# Side-chain edits in a minibinder for a DUF3237 protein

The target was a DUF3237 domain-containing protein.

Target sequence: MSYEKIFEYDLEITSVIEYGASMEAVLAGRQSVPLHGAQFDVALAGSIKGRMTGTIRGIDYMRVRADGRRELDLRATIETEDGSRIAFSADGVGTPRDGEPIVDLAVKIDLTTAAAGYAWINARPAWGAGYANLATGKIHIDAYLH

Starting binder sequence: NSEEQKEEVIGIMEDISRKKGISLEEIKRYFEEVMAAESSEEFEAKAAELSNFLISEAKKRNNTKGLGGLLSGLYIRMLKLRNAIAEEKAAQ

Predicted complex (target, then binder):
Amino acid sequence: MSYEKIFEYDLEITSVIEYGASMEAVLAGRQSVPLHGAQFDVALAGSIKGRMTGTIRGIDYMRVRADGRRELDLRATIETEDGSRIAFSADGVGTPRDGEPIVDLAVKIDLTTAAAGYAWINARPAWGAGYANLATGKIHIDAYLH
Amino acid sequence: NSEEQKEEVIGIMEDISRKKGISLEEIKRYFEEVMAAESSEEFEAKAAELSNFLISEAKKRNNTKGLGGLLSGLYIRMLKLRNAIAEEKAAQ
Repeated sequence: MSYEKIFEYDLEITSVIEYGASMEAVLAGRQSVPLHGAQFDVALAGSIKGRMTGTIRGIDYMRVRADGRRELDLRATIETEDGSRIAFSADGVGTPRDGEPIVDLAVKIDLTTAAAGYAWINARPAWGAGYANLATGKIHIDAYLH
Repeated sequence: NSEEQKEEVIGIMEDISRKKGISLEEIKRYFEEVMAAESSEEFEAKAAELSNFLISEAKKRNNTKGLGGLLSGLYIRMLKLRNAIAEEKAAQ
């Protein structure tokens, strides 16, 4: 009631770049995270709908800290059905559920565009809440104005 | 290469089978369907079937600790294998 939902997006993992640490081993708990952390670049693609409708694709420059905290850093491009491009960034945290391949997500969303039809997005940050099912590579986020 | 990626996936399936007491032969049957997928949509649907099977079997055995990480790791490795196979075919 306090917040207006402005859109939702659904993403799928398309590939992962690893930087010396195995994402599989870290997620499975067989490998401890190094003191300097572990970096995984997670390529994502999908769709967005609501006050804007179109495709979204980008990379989550995800870092796992030595204490196990998952820090999200998605940079993406939205291409709207009416031909506009919107720069998208989302940063936040993921909290895994025990016994399930579900990670609960909370993100701050920043959008930027010079496209006149979407000027309303430049004035305020948004926030998102949702989940990732890492056994299927699917991610869902509902986004709200702050 | 795809042979190395396949060996890694097999190792993970064996690890899940041993740790959770789930039939390796049944896991392999699901895996074969995942790898036979002809589209990304089919791949994801079949991976979900494998995941649901493993969750159901682990729950029957009251043996779900750490399962989320094991399933997530398996998915990442299967995706890498699928991508490696596609790259090798494109290079032919």

All structures and binding outcomes described here were predicted by computer, not measured.

## Helix 3 and the start of helix 4

The first trial, A48Q in binder helix 3, was predicted to stabilize the complex greatly. Ala48 had only grazed the target's Thr136, whereas glutamine rested against it and hydrogen-bonded to target Asn133. Binder Gly68 also gained a backbone hydrogen bond with target Asp98. A longer side chain with a polar tip apparently suited this polar patch, and A48Q joined the parent sequence, the best design so far and the basis for the next edit.

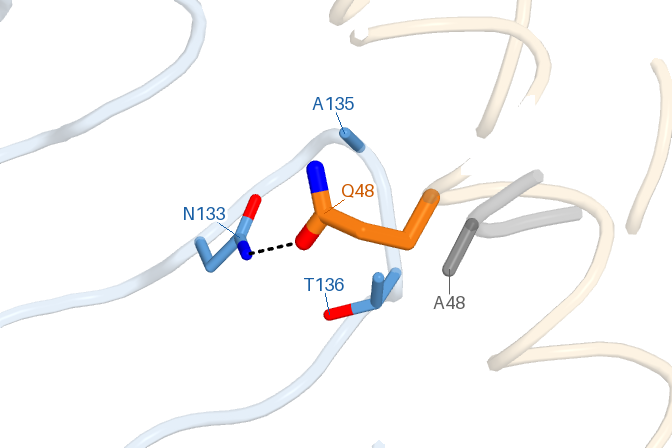
A48Q, with the old side chain in gray, the new one in orange, and target residues Asn133, Ala135 and Thr136 in blue. Only one of the repeated predictions is pictured each time, with dashes for its possible hydrogen bonds; the text goes by what most predictions agree on, which may be fewer bonds.

Q48L, at the same position, ranked far worse. The binder could no longer be placed reliably on the target. Leucine is close to glutamine in size but cannot hydrogen-bond to target Asn133 through its side chain, suggesting that the amide mattered more than bulk.

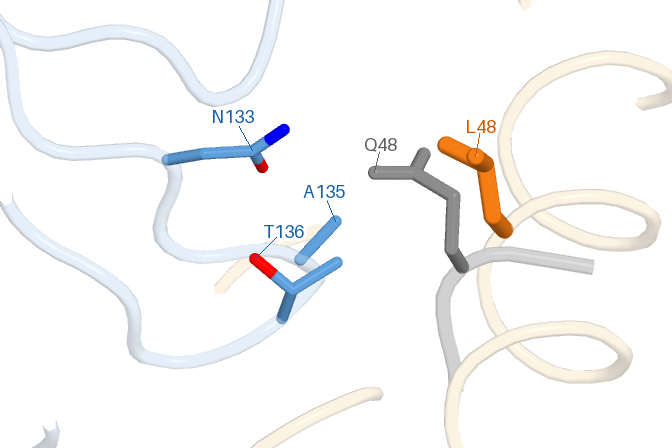
Q48L beside target residues Asn133, Ala135 and Thr136.

The predicted effect of G68D, in helix 4, was strongly negative. Gly68 had bonded backbone to backbone with target Asp98, and the variant had no dependable binding geometry. Adding a side chain probably crowded this close approach, and its charge may have repelled the target's Asp98 and Glu100.

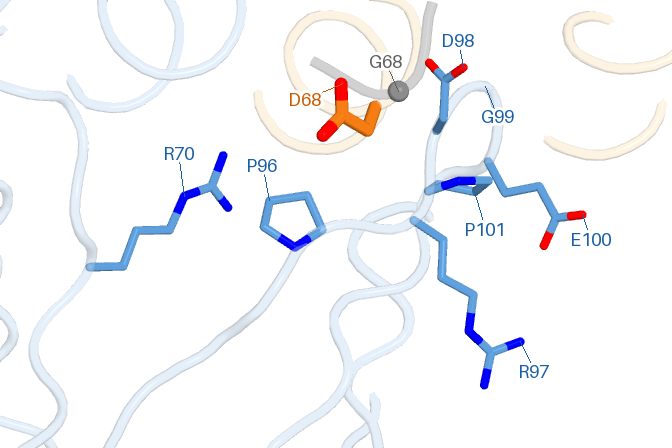
G68D with target Arg70 and the stretch from Pro96 to Pro101.

Back in helix 3, E44R ranked worse. Glu44 had formed a salt bridge with target Lys138 while sitting near the like-charged Glu12. Arginine bridged to target Glu12 instead, and binder Gly68 lost its backbone bond to target Asp98. Reversing the charge seemed only to trade partners, at a cost elsewhere.

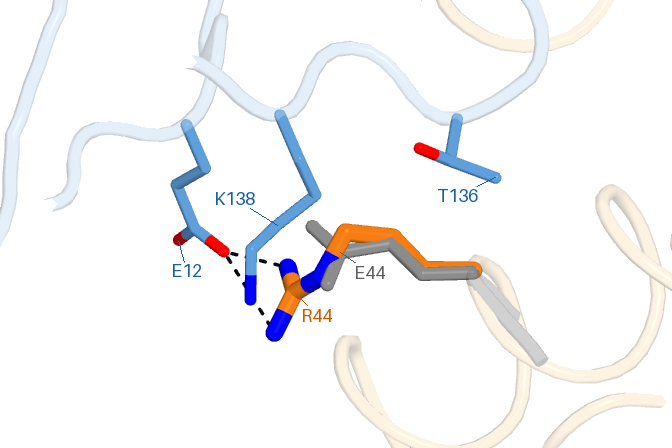
E44R among target residues Glu12, Thr136 and Lys138.

E44F was predicted to destabilize the complex severely, leaving no trustworthy bound structure. An aromatic ring cannot replace the salt bridge to target Lys138, and it was probably a poor match for a site flanked by charges.

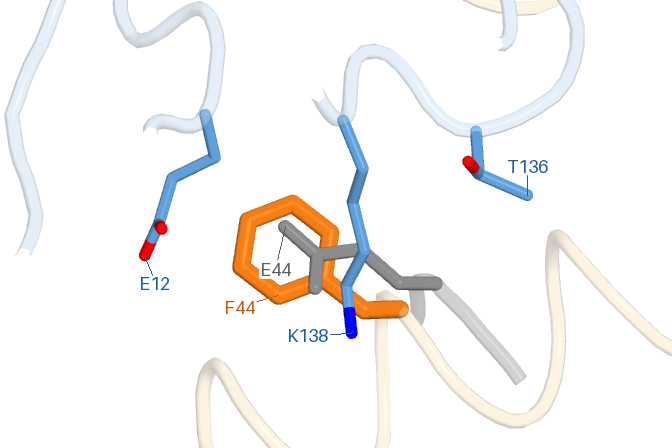
E44F with the target's Glu12, Thr136 and Lys138.

S51D, further along helix 3, ranked far worse too. Serine had lightly brushed target Pro101 and Ala135, and with aspartate the binder's placement became uncertain. Pressing a charge against these nonpolar residues may have stripped away its water without offering a partner in return.

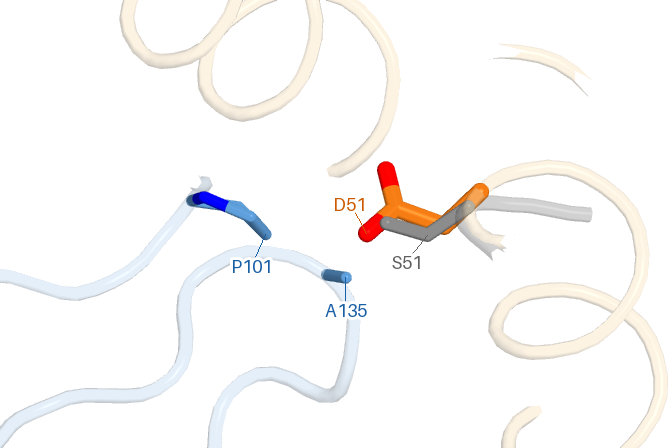
S51D near target Pro101 and Ala135.

## Helix 4 against target Pro101 and Ala135

L71I had a large positive predicted effect. Leucine had leaned on target Pro101, and isoleucine kept that contact while also reaching Ala135. Elsewhere, binder Glu44 no longer sat close to target Glu12. Isoleucine has the same atoms as leucine but branches nearer the backbone, so the gain plausibly came from a closer match in shape. L71I was carried into the parent sequence.

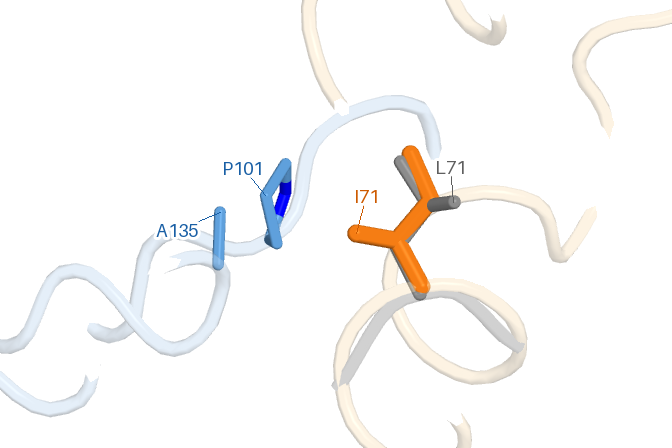
L71I facing target Pro101 and Ala135.

I71D ranked far worse than this new parent sequence and yielded no convincing docked arrangement. Aspartate put a short, charged group where isoleucine had covered target Pro101 and Ala135. Taken together, the variants at position 71 pointed to a need for a well-fitting hydrophobic side chain.

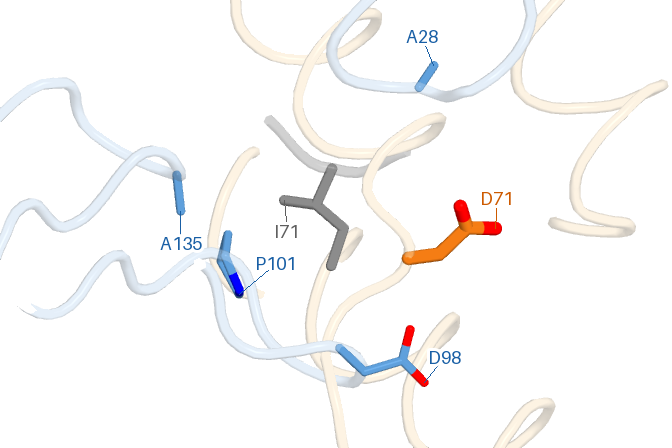
I71D overlaid on the earlier design's pose, with target Ala28, Asp98, Pro101 and Ala135.

## Around target Glu24 and the Asp98 loop

D15N, in helix 1, left the ranking essentially unchanged. Both aspartate and asparagine made only glancing contact with target Arg30, so the charge seemed to add little in this setting. Binder Arg77 lost its salt bridge to target Glu24, and binder Leu79 its contact with target Thr14, without evident cost. The edit was not kept.

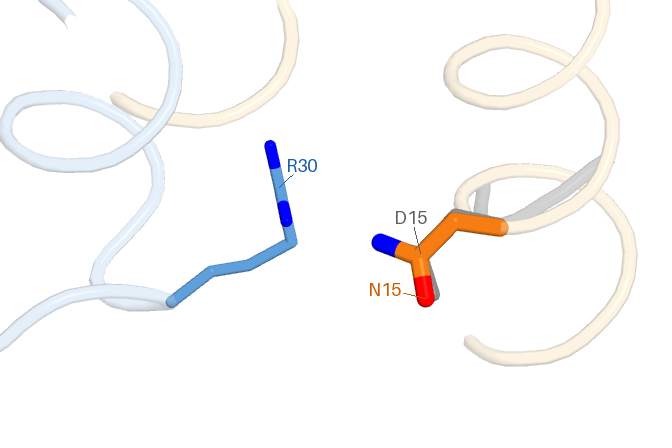
D15N next to target Arg30.

L67R, near the start of helix 4, was predicted to destabilize the complex markedly. Leu67 had lain against target Gly99 and shared a backbone hydrogen bond with Asp98. Arginine bonded to the Gly99 backbone instead, but the bonds from binder residues 66 to 68 to target Asp98 all disappeared, and binder Glu44 again neared target Glu12. The new bond evidently did not make up for the disturbed network.

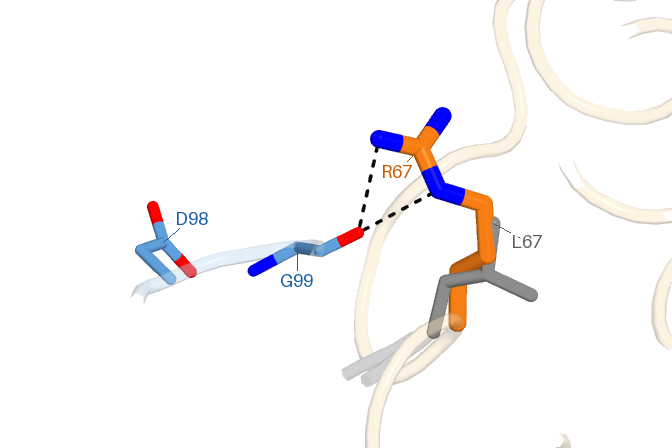
L67R alongside target Asp98 and Gly99.

In the adjoining binder loop, G66Y ranked far worse. The backbone of Gly66 had hydrogen-bonded to target Asp98, and with tyrosine no clear binding mode emerged. Glycine allows backbone angles that other residues find costly, and this turn may have depended on them or lacked room for a ring.

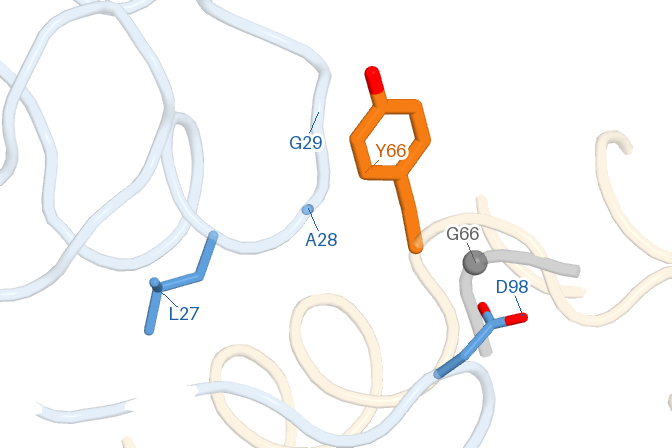
G66Y with target Leu27, Ala28, Gly29 and Asp98.

For R77N, in helix 4, the predicted effect was sharply negative. Arginine had hydrogen-bonded to target Ser22 and formed a salt bridge with Glu24. Asparagine still touched Glu24 but made neither bond. Binder Leu67, Ser72 and Leu79 also lost contacts with target Asp98, Leu27 and Thr14, respectively, which suggested poorer seating along the whole helix.

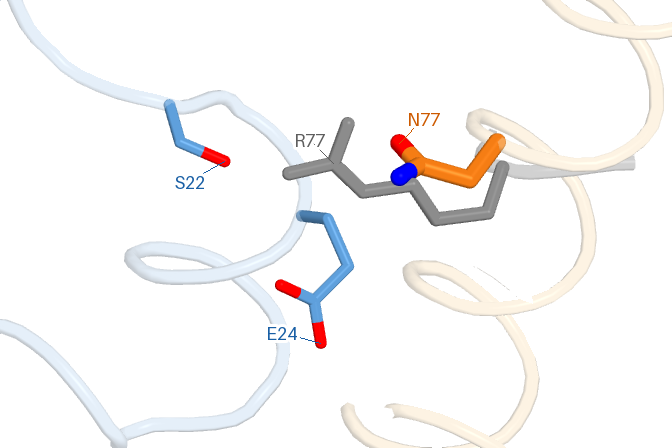
R77N opposite target Ser22 and Glu24.

L70A, in the same helix, ranked worse. Both residues only skimmed target Ala28, so direct contact did not explain the drop. However, binder Leu67 and Gly68 lost their backbone bonds to target Asp98, hinting that bulk at position 70 helped hold the start of the helix in place.

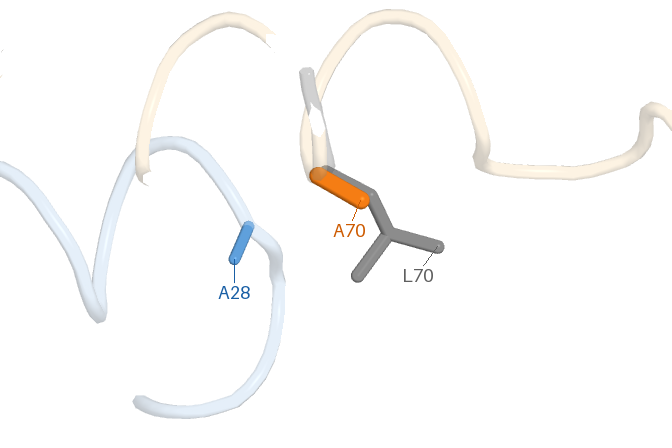
L70A near target Ala28.

G68I was predicted to be strongly destabilizing. Isoleucine made new contacts with target Glu100 and Pro101, and binder Ile55 also reached Pro101, but binder residues 66 to 68 lost their backbone bonds to target Asp98. With both a charged and a hydrophobic replacement faring badly, the likely requirement here was glycine's small size.

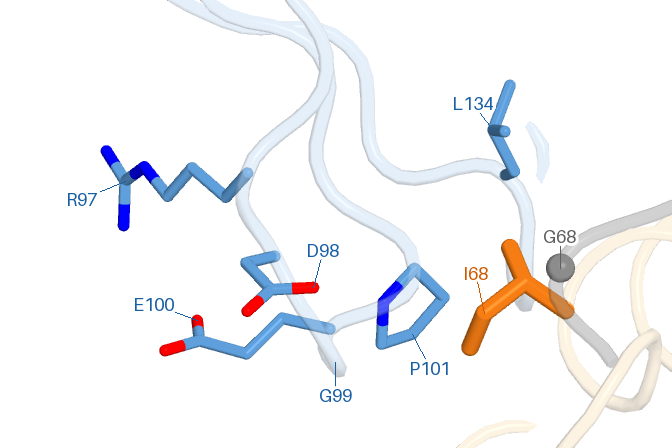
G68I with target Arg97 through Pro101, and Leu134.

R77G ranked better. Glycine gave up arginine's bonds to target Ser22 and Glu24 and scarcely reached the latter, yet binder helix 1 gained hydrogen bonds, from Gln5 to target Glu24 and from the Gly11 backbone to target Arg30. On the other side of the ledger, binder Glu8 came near the like-charged Glu24, and binder Glu44 and Leu79 lost contact with target Thr136 and Thr14. Removing the side chain entirely may have let helix 1 approach in a way that asparagine did not. R77G became part of the parent sequence.

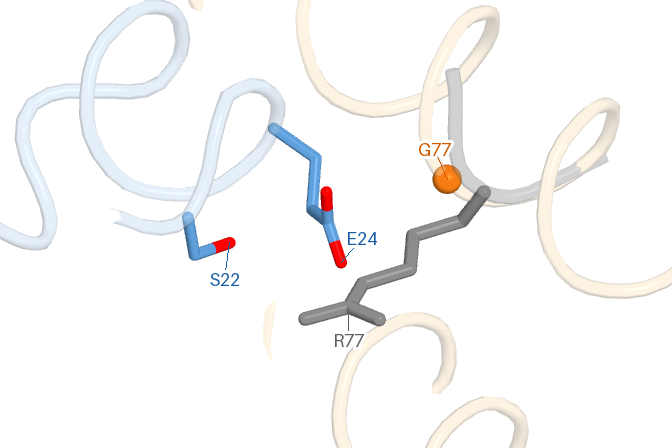
R77G with the target's Ser22 and Glu24.

The predicted effect of L70Y was neutral. In this parent sequence Leu70 rested on target Ala28, and tyrosine did the same. Alongside the alanine result, this suggested that the position needed some bulk but gained nothing from a ring. Leucine stayed.

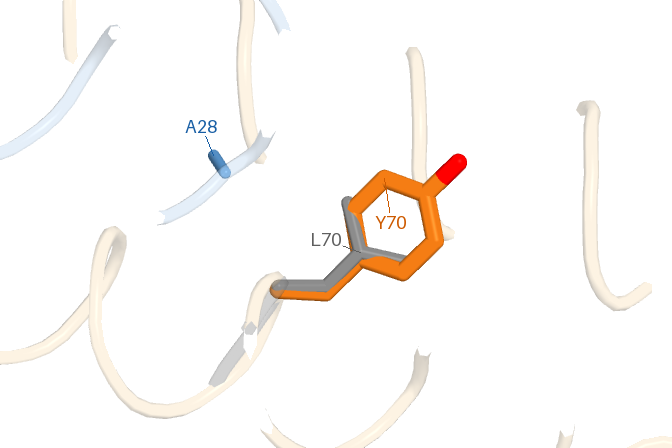
L70Y beside target Ala28.

## Along the target strand from Glu12 to Ser15

N83A, toward the end of helix 4, ranked about level with the parent sequence and was not adopted. Asparagine had hydrogen-bonded to the backbone of target Thr14, while alanine made no consistent contact. The bond was apparently dispensable, perhaps because water could take its place.

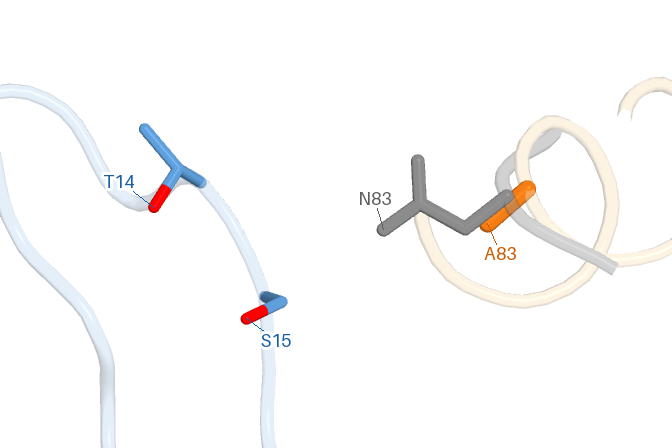
N83A by target Thr14 and Ser15.

E44R, tried again with L71I/R77G in place, made no appreciable difference to the ranking. Glutamate had paired with target Lys138 and sat near Glu12, whereas arginine paired with Glu12, touched Thr136 and sat near Lys138. Either charge thus met both attraction and repulsion, and the earlier, poorer result suggested that the balance depended on the rest of the binder. Glu44 was retained.

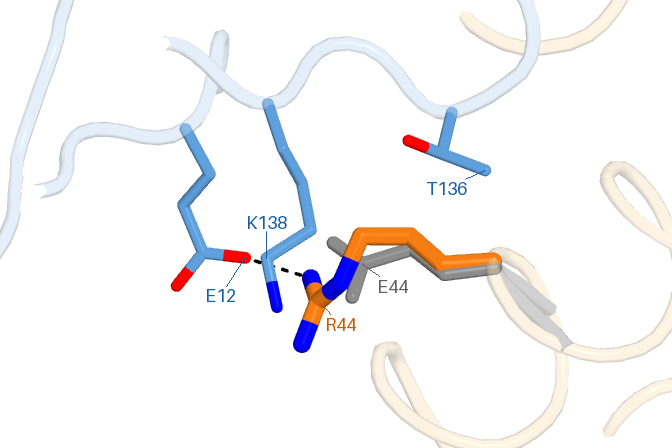
E44R shown with target Glu12, Thr136 and Lys138.

## The interface as a whole

The best design overall carried A48Q/L71I/R77G. It ranked far better than the starting binder, and its interface was predicted with confidence.

Final binder sequence: NSEEQKEEVIGIMEDISRKKGISLEEIKRYFEEVMAAESSEEFEAKAQELSNFLISEAKKRNNTKGLGGLISGLYIGMLKLRNAIAEEKAAQ

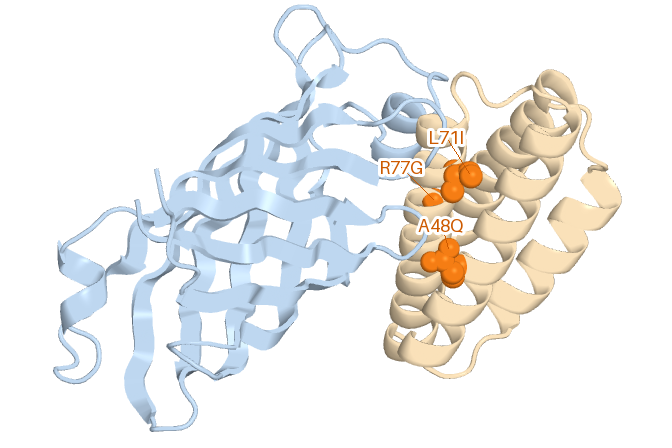
The whole final complex, with the target in pale blue, the binder in pale orange and the side chains changed by A48Q/L71I/R77G as orange spheres.

The predictions favor a binder whose helix 4 carries most of the interface. At its start, Gly66, Leu67 and Gly68 present their backbone to target Asp98, and larger or charged replacements are best avoided. Position 71 favors hydrophobic isoleucine against target Pro101 and Ala135, and position 70 favors leucine or tyrosine over alanine. At position 77, glycine is preferred to arginine, with asparagine well behind both.

In helix 3, the predictions favor glutamine at 48, within hydrogen-bonding reach of target Asn133, and a charged residue at 44, with glutamate the safer choice. They argue against leucine at 48 and phenylalanine at 44, where the target is polar, and against aspartate at 51 or 71, where it is nonpolar.

The modelled interface also sets binder Ser72 against target Leu27 and Leu134, Tyr75 along target Leu134 to Gly137, Ile76 on target Met23, Leu79 on target Ile13, and Lys80 between target Glu18 and Glu24. Helix 1 adds Ile12 against target Glu24, Ala28 and Arg30. These binder positions were never edited, so the case for keeping their side chains rests on predicted contacts alone.